# A nanobody against protein-L-isoaspartate O-methyltransferase

Target, protein-L-isoaspartate O-methyltransferase from Alphaproteobacteria: MSTFQKMKENMIQGQFLPGLVKDENLLNIFRKIDRETYLGNNFKHMAYSDIHIRVSNQRYFISPFSLAKILDKSEINSKDVVLLVGSGCGYESAIVSKMASTVMALEENINFFKQAETHLTNNQIDNVMNINGSFLRGCKKYSPYDIIIILGSLEKPSEDLLNQLSDNGKLLVCENYEDNLDESKLFMYTKIKKKILREYVCDLNMPKLTFNIKKQTTFNLES

Starting nanobody (VHH): QVQLVESGGGLVQPGGSLRLSCVDSRSVSGVVSRNWYRQAPGKERELVAALVIGGITYYADSVKGRFTISRDNAKNTVYLQMRDLKPEDTAVYYCNLVTKSGNGQGPWGQGTQVTVSS

In silico complex, binder last:
Amino acid sequence: MSTFQKMKENMIQGQFLPGLVKDENLLNIFRKIDRETYLGNNFKHMAYSDIHIRVSNQRYFISPFSLAKILDKSEINSKDVVLLVGSGCGYESAIVSKMASTVMALEENINFFKQAETHLTNNQIDNVMNINGSFLRGCKKYSPYDIIIILGSLEKPSEDLLNQLSDNGKLLVCENYEDNLDESKLFMYTKIKKKILREYVCDLNMPKLTFNIKKQTTFNLES
Amino acid sequence: QVQLVESGGGLVQPGGSLRLSCVDSRSVSGVVSRNWYRQAPGKERELVAALVIGGITYYADSVKGRFTISRDNAKNTVYLQMRDLKPEDTAVYYCNLVTKSGNGQGPWGQGTQVTVSS
Repeated sequence: MSTFQKMKENMIQGQFLPGLVKDENLLNIFRKIDRETYLGNNFKHMAYSDIHIRVSNQRYFISPFSLAKILDKSEINSKDVVLLVGSGCGYESAIVSKMASTVMALEENINFFKQAETHLTNNQIDNVMNINGSFLRGCKKYSPYDIIIILGSLEKPSEDLLNQLSDNGKLLVCENYEDNLDESKLFMYTKIKKKILREYVCDLNMPKLTFNIKKQTTFNLES
Repeated sequence: QVQLVESGGGLVQPGGSLRLSCVDSRSVSGVVSRNWYRQAPGKERELVAALVIGGITYYADSVKGRFTISRDNAKNTVYLQMRDLKPEDTAVYYCNLVTKSGNGQGPWGQGTQVTVSS
């Protein structure tokens, strides 16, 4: 058994099962997808650790357990069209591609977007469409979506994303508030006859999805 | 307040051996990995070896079979045993500790210089 296969089995036995992610179909999908292949060499040793990995000043690779918990609660079925918001380098897209009919993978960062295209092609995953665009605007062109998953925390989902849900569609998001940025909770928004029902699902700490840190310029013409 | 202190660096001839030490002055809970990185002049810092939770060791391809990471829990010390050293191993070596709360970013030591030269 390779080093990564040992780490993967430890993830299942030490994080997923104790955290009540027990659906065997879901566990088998996580066993088949090699998470380390979606990370740079300096992060591969932490691929299966129960942490959110900060991969740049503005972005995190969310923990395997946080993803598994969201997916366990999502009720994705094989006919669903799923929008992933903050899809990063393609790992989450690869996992969901084994659960859904089609995955629309939305990523703002052009470098992560390009890496995701390469990673998914190399892994022969053909039901993911990668989209470079704004997290807040979603992707209206391919809407509506049966499931929308936000891969990080927000104060609340944008109206554009909620409007892109199909009838009876669900949006899953971890919400945090300004006065407690270290904690978040998973909520599900369900669209029923143009109404949005919001319900608490569980406690789940997720890093903030979007960090808009502007690069300071030495010329200071606008400040 | 975690402090990491590296030691054991020096000048060594090709084929030689060194053992680096990293002392953590406190027992830290929630550790997910204990790592050695290196940075050669003009290059980015790169992972060399890791001791991952569950007793799993990880090595960069460039050092597999030559380097061994280990820990002495009684001394709160992580070691990097380097054998068959090559000129391309010349770098400043840093130890680093990752906790769950650190998000893959942990405290770093100041580093210890390893120079492999005839």

The site centred on a target loop carrying Asn42, His45, Met46, Asp50 and Ile51. The nanobody's framework residues Tyr37, Arg45 and Leu47 hydrogen-bonded to Asn42, and its CDR1 residue Asn35 to His45. CDR2 reached a target helix bearing Phe4, Lys6 and Met7. CDR3 formed a salt bridge from Lys100 to target Asp50 and met the strand residues Arg54 and Tyr60. Numbering here is sequential along each chain and follows no antibody scheme.

All structures were computed, and every statement about binding was inferred from them without measurement. A script chose the mutations, and each mutant was built on and compared with the template, the best design up to that point.

## CDR3 and the margins of the site

The first mutant combined p.Val28Ile with p.Asn103Tyr and was expected to enhance affinity. In CDR3, Asn103 had rested against target Tyr60 and shared a main-chain hydrogen bond with target Arg54. Tyrosine preserved both interactions, lay against target His52 and hydrogen-bonded to target Asp182, although binder Gln105 stopped packing against Arg54. A broad ring with a polar tip plausibly suited this aromatic patch with its acidic edge. Residue 28, in CDR1, had no persistent contact in either form, so the tyrosine was the likelier contributor, though it was not tested alone. Both mutations entered the template.

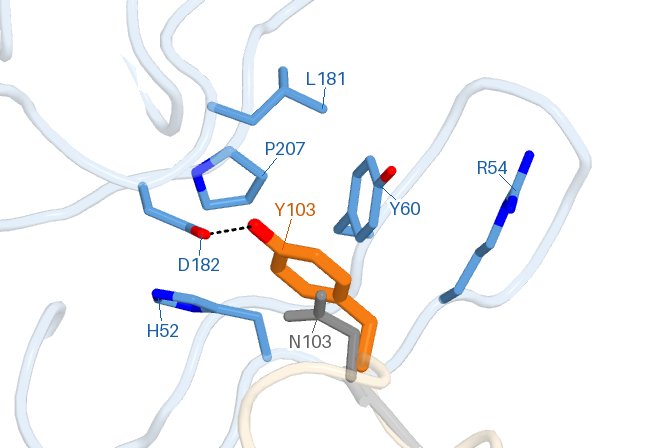
The p.Asn103Tyr mutation, with the old side chain in gray, the new one in orange, and target residues including His52, Arg54, Tyr60 and Asp182 in blue. Each close-up shows one of several predicted models, with close polar atoms joined by dashes; the text counts only contacts that most of the models share.

Next came p.Thr57Glu and p.Gly102Ser, which together were also expected to enhance affinity. Residue 57, in CDR2, only grazed target Thr3 before and after, and residue 102, in CDR3, never settled against the target. The differences lay elsewhere: binder Val52, Lys100 and Gln105 gained packing against target His45, Asp50 and Arg54, respectively, while Tyr103 lost its hydrogen bond to target Asp182. A small adjustment of the loops may have been responsible, but the mutated residues' own contacts did not explain the gain. Both mutations were carried forward.

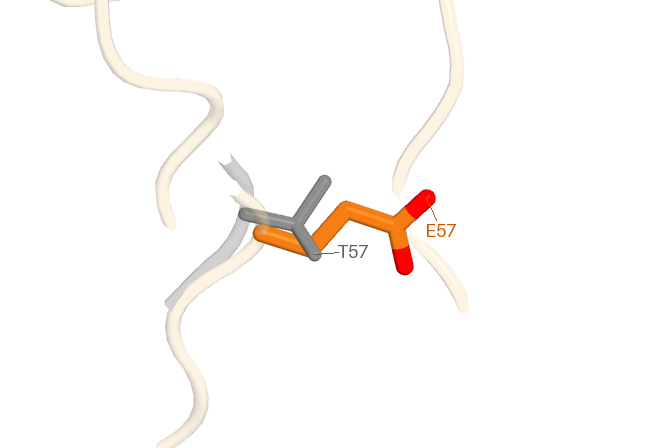
The p.Thr57Glu mutation, with no target residue close enough to be drawn.

## Position 103 and mutations in the three CDRs

Pairing p.Glu57Leu with p.Tyr103Trp was expected to reduce affinity greatly. Leu57 remained at the fringe of target Thr3. Trp103 kept the contacts with target His52 and Tyr60 and the main-chain bond to Arg54, and it also reached Pro207. These contacts gave no clear reason for so large a loss. The bulkier indole might have fitted less comfortably, or a hydrophobic leucine might have been a poor substitute for glutamate at the rim. The template was unchanged.

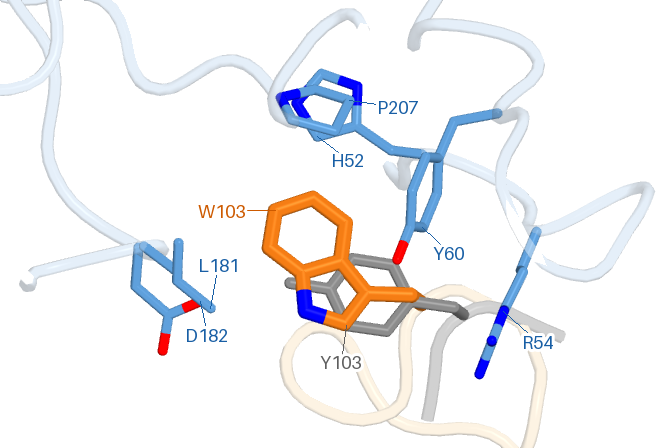
The p.Tyr103Trp mutation among target His52, Arg54, Tyr60, Asp182 and Pro207.

With p.Gly54Gln and p.Tyr103Arg, the expectation was reduced affinity. In CDR2, Gln54 leaned on target Asn10, which glycine had hardly reached. Arg103 formed a salt bridge with target Asp182 but gave up His52 and Tyr60, and both it and binder Gln105 lost their hydrogen bonds to the backbone of target Arg54. The new ion pair apparently did not repay the loss of ring packing and backbone pairing, and neither mutation was kept.

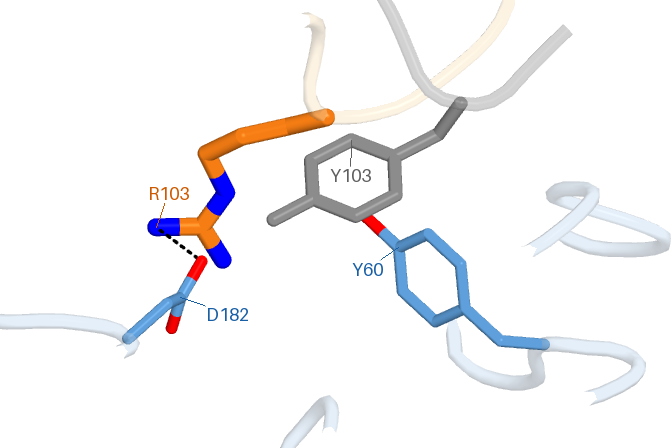
The p.Tyr103Arg mutation beside target Tyr60 and Asp182, with the old binder superimposed on the new pose.

The mutant carrying p.Asn35Lys and p.Tyr103Trp was expected to have sharply reduced affinity. It could not be placed reliably on the target, so its contacts were unknown. In the template, Asn35 had hydrogen-bonded to target His45 in the middle of the interface, where a long, charged lysine might be hard to accommodate. Tryptophan at 103 had already accompanied a large loss, however, so the lysine could not be blamed alone. The mutant was set aside.

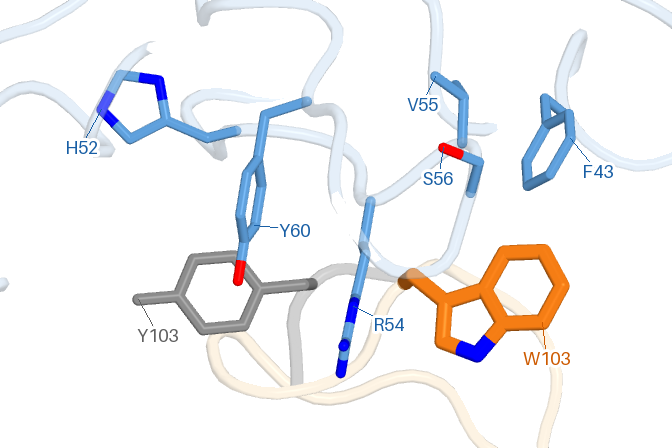
The p.Tyr103Trp mutation with target residues including Phe43, His52, Arg54 and Tyr60.

The adjacent CDR3 mutations p.Tyr103Ser and p.Gly104Arg were expected to reduce affinity. Ser103 hydrogen-bonded to the backbone of target His52 but retained neither the tyrosine's packing nor its bond to target Arg54. Gly104 had skimmed target Phe43, Met46 and Ile51, whereas arginine brought a positive charge close to that of Arg54. Binder Gln105 also lost its hold on Arg54. Charge repulsion and removal of the ring were both plausible causes, and the template stood.

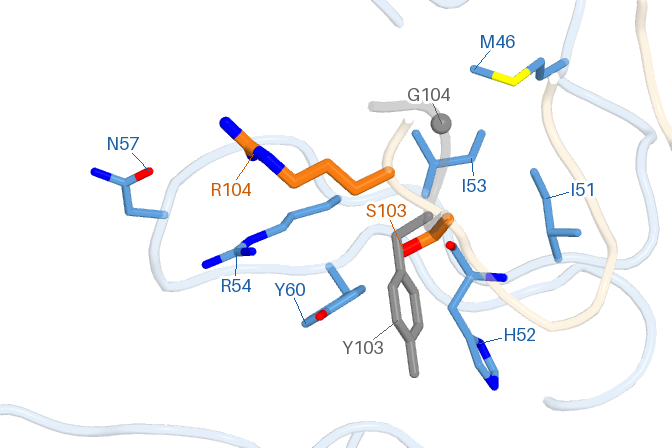
The p.Tyr103Ser and p.Gly104Arg mutations with target residues including Met46, Ile51, His52, Arg54 and Tyr60.

## The target's helix and central loop

For p.Tyr58Val with p.Lys100Tyr, a reduction in affinity was expected. Tyr58, in CDR2, had spanned Phe4 and Met7 of the target helix and His45 of the loop. The shorter valine reached only His45, although binder Val52 picked up a contact with Met7. In CDR3, Lys100 had lain along target Asp50 and Ile51, whereas the neutral tyrosine merely brushed them and could form no salt bridge. Either loss could have accounted for the result, and both mutations were dropped.

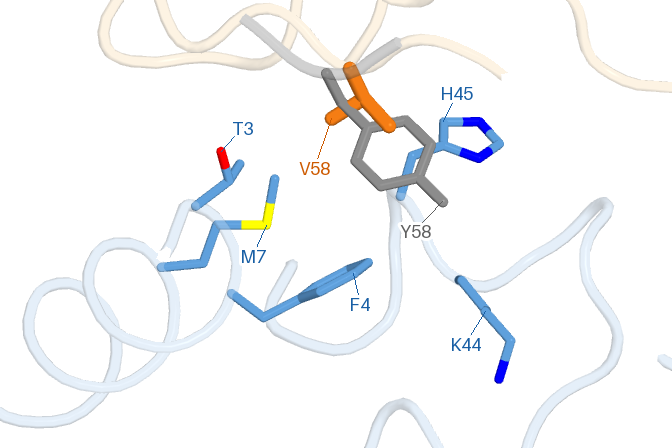
The p.Tyr58Val mutation facing target Thr3, Phe4, Met7, Lys44 and His45.

Introducing p.Ile56Ser and p.Thr99Tyr was expected to reduce affinity severely. Ile56, in CDR2, had nestled against target Lys6 and Met7, and serine kept only Met7. In CDR3, Thr99 had marginally contacted target Ile51, while tyrosine found no lasting partner. Binder Val52, Tyr58 and Lys100 lost packing against target His45, Met7 and Asp50, respectively, although Tyr103 regained its bond to target Asp182. A small polar residue probably covered the long aliphatic side chains of the helix poorly, but Tyr99 could also have disturbed the fit. Neither mutation was retained.

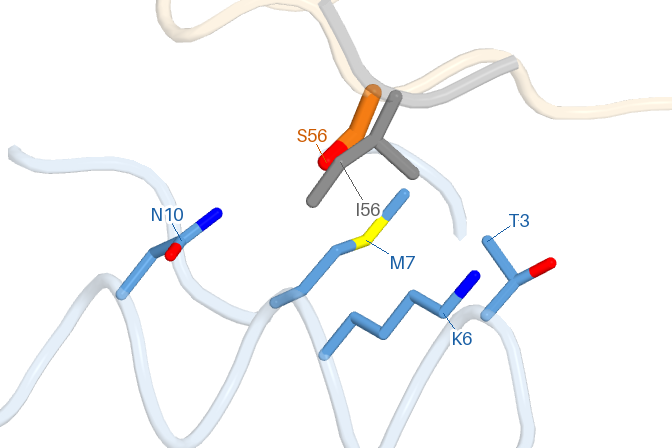
The p.Ile56Ser mutation beside target Thr3, Lys6, Met7 and Asn10.

The combination of p.Ser33Asp and p.Tyr103Asp brought a large expected reduction in affinity. Residue 33, in CDR1, exchanged packing against target Met46 for a hydrogen bond to Ser49. Asp103 kept the main-chain bond and touched target Arg54 and Tyr60, but lost His52. Farther away, binder Val32 parted from target Ile51, and framework Tyr37 from target Asn42. The cost of stripping water from carboxylates that formed no salt bridge may have added to this loosening. The template remained as before.

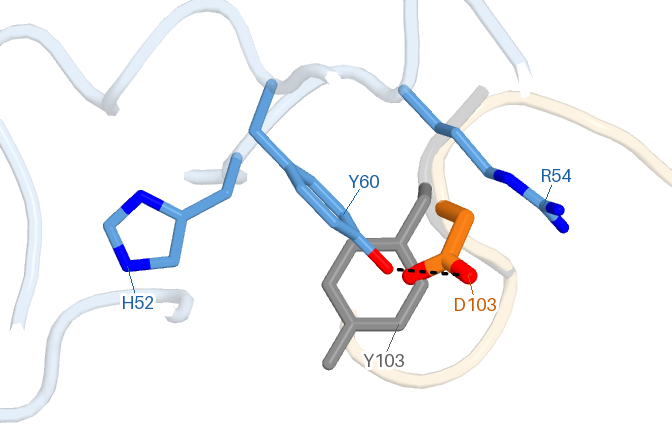
The p.Tyr103Asp mutation with target His52, Arg54 and Tyr60.

Together, p.Tyr58Lys and p.Tyr103Asn were expected to reduce affinity steeply. The modelled complex was too uncertain for new contacts to be read from it. The mutations removed rings from both flanks of the interface, one from target Phe4, Met7 and His45 and the other from target His52 and Tyr60. Because Asn103 had supported a defined interface in the starting design, suspicion fell more on Lys58 or on the combination. This mutant was also discarded.

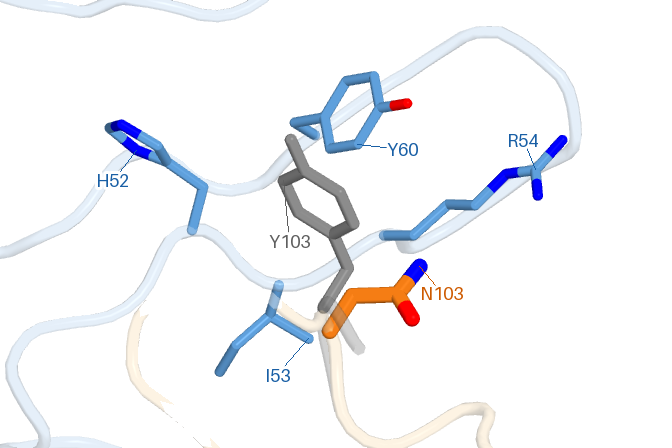
The p.Tyr103Asn mutation near target His52, Ile53, Arg54 and Tyr60, with the mutant superimposed on the template's pose.

## CDR2 and its surroundings

The neighbouring CDR2 mutations p.Ile53Glu and p.Gly54Tyr were expected to enhance affinity. Both original residues had made only glancing contact with target Asn10. Glu53 now lay against target Ser49 and hydrogen-bonded to it, while Tyr54 rested on Asn10. A carboxylate is a good hydrogen-bond acceptor, and a flat ring can cover an amide, so each may have engaged a little-used polar edge of the site. Their shares could not be separated, and both joined the template.

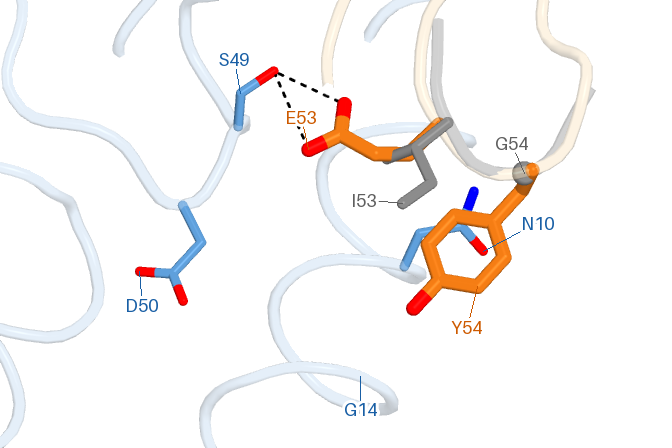
The p.Ile53Glu and p.Gly54Tyr mutations with target Asn10, Gly14, Ser49 and Asp50.

On this new template, p.Tyr58Phe with p.Gly104Ile was expected to reduce affinity. Phe58 held target Phe4 and His45 but lost Met7. Ile104 scarcely reached target Arg54 and gave up glycine's light contacts with the central loop. Around it, binder Tyr103 and Gln105 lost their hydrogen bonds to the Arg54 backbone, and Lys100 its packing against target Asp50. A similar loss of backbone pairing had accompanied Arg104, suggesting that CDR3 needed glycine's small size or flexibility, although neither substitution was tested alone. The mutations were not adopted.

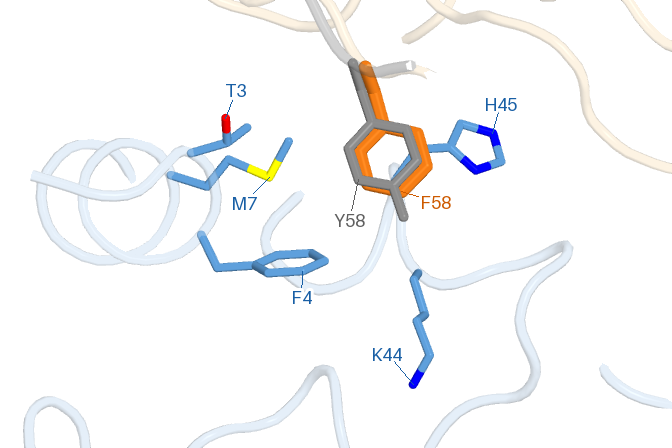
The p.Tyr58Phe mutation facing target Thr3, Phe4, Met7, Lys44 and His45.

## CDR1 and the edge of CDR2

The reversion p.Ile28Val, made with p.Gly30Asn, was expected to leave affinity essentially unchanged. Neither CDR1 position engaged the target consistently, before or after. This tolerance supported the inference that Tyr103 had supplied the gain in the first mutant. The template kept Ile28 and Gly30.

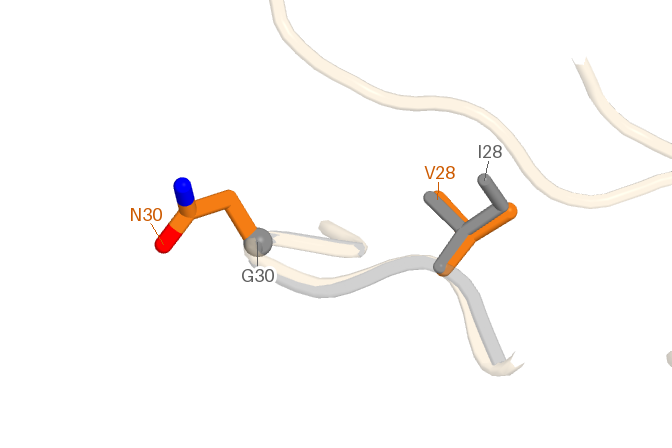
The p.Ile28Val and p.Gly30Asn mutations, with no target residue near enough to be shown.

A mutant bearing p.Val32Leu and p.Tyr54Phe was expected to show reduced affinity. Leu32 still met target Ile51, and Phe54 still met target Asn10. Their neighbours changed, however: binder Ser33 left target Met46, and Glu53 lost both its hydrogen bond and its packing with target Ser49. The longer leucine or the missing hydroxyl may have displaced these adjacent residues, conservative though both mutations were. Neither was carried forward.

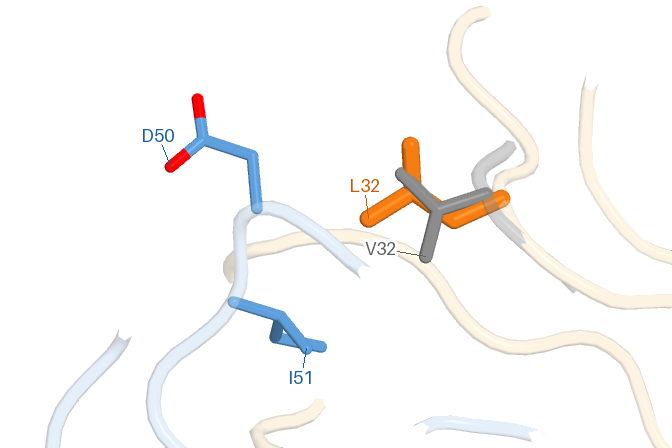
The p.Val32Leu mutation beside target Asp50 and Ile51.

## The interface as a whole

The best design overall carried p.Val28Ile, p.Ile53Glu, p.Gly54Tyr, p.Thr57Glu, p.Gly102Ser and p.Asn103Tyr. Together these were expected to enhance affinity greatly over the starting nanobody. Its interface was modelled with confidence and included the hydrogen bond from Tyr103 to target Asp182.

Final nanobody: QVQLVESGGGLVQPGGSLRLSCVDSRSISGVVSRNWYRQAPGKERELVAALVEYGIEYYADSVKGRFTISRDNAKNTVYLQMRDLKPEDTAVYYCNLVTKSSYGQGPWGQGTQVTVSS

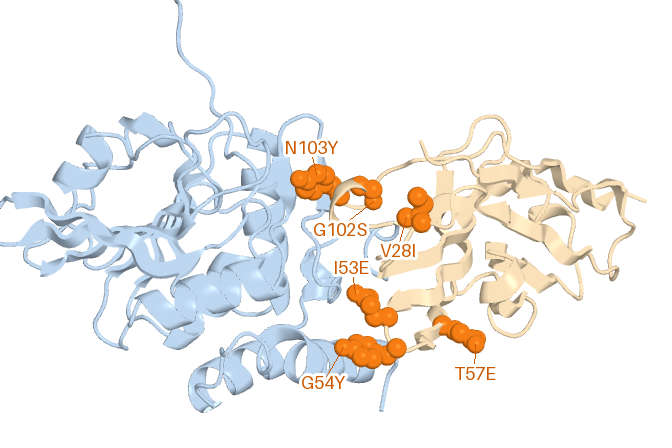
The final complex, with the target in pale blue, the binder in pale orange, and side chains that differ from the start as orange spheres.

The predictions favoured a binder that held the target's central loop and set a tyrosine on either flank. Binder Tyr103 covered target His52 and Tyr60 and, with Gln105, bonded to the backbone of target Arg54. Binder Tyr58 and the hydrophobic Ile56 covered the helix around target Met7. Between the flanks, the favoured designs kept polar partners for the loop: Asn35 for target His45, Tyr37 for target Asn42 and a positive Lys100 for target Asp50. At the edge, they preferred an acidic Glu53 and an aromatic Tyr54 opposite target Ser49 and Asn10.

With the caution that all mutations came in pairs, the predictions argued against replacing binder Tyr103 with small, charged or larger residues, trimming Ile56 or Tyr58, removing the charge at 100, adding charge at 33 or 35, and adding bulk at 32, 99 or Gly104. They generally disfavoured new contacts gained at the expense of the existing ring packing and backbone hydrogen bonds.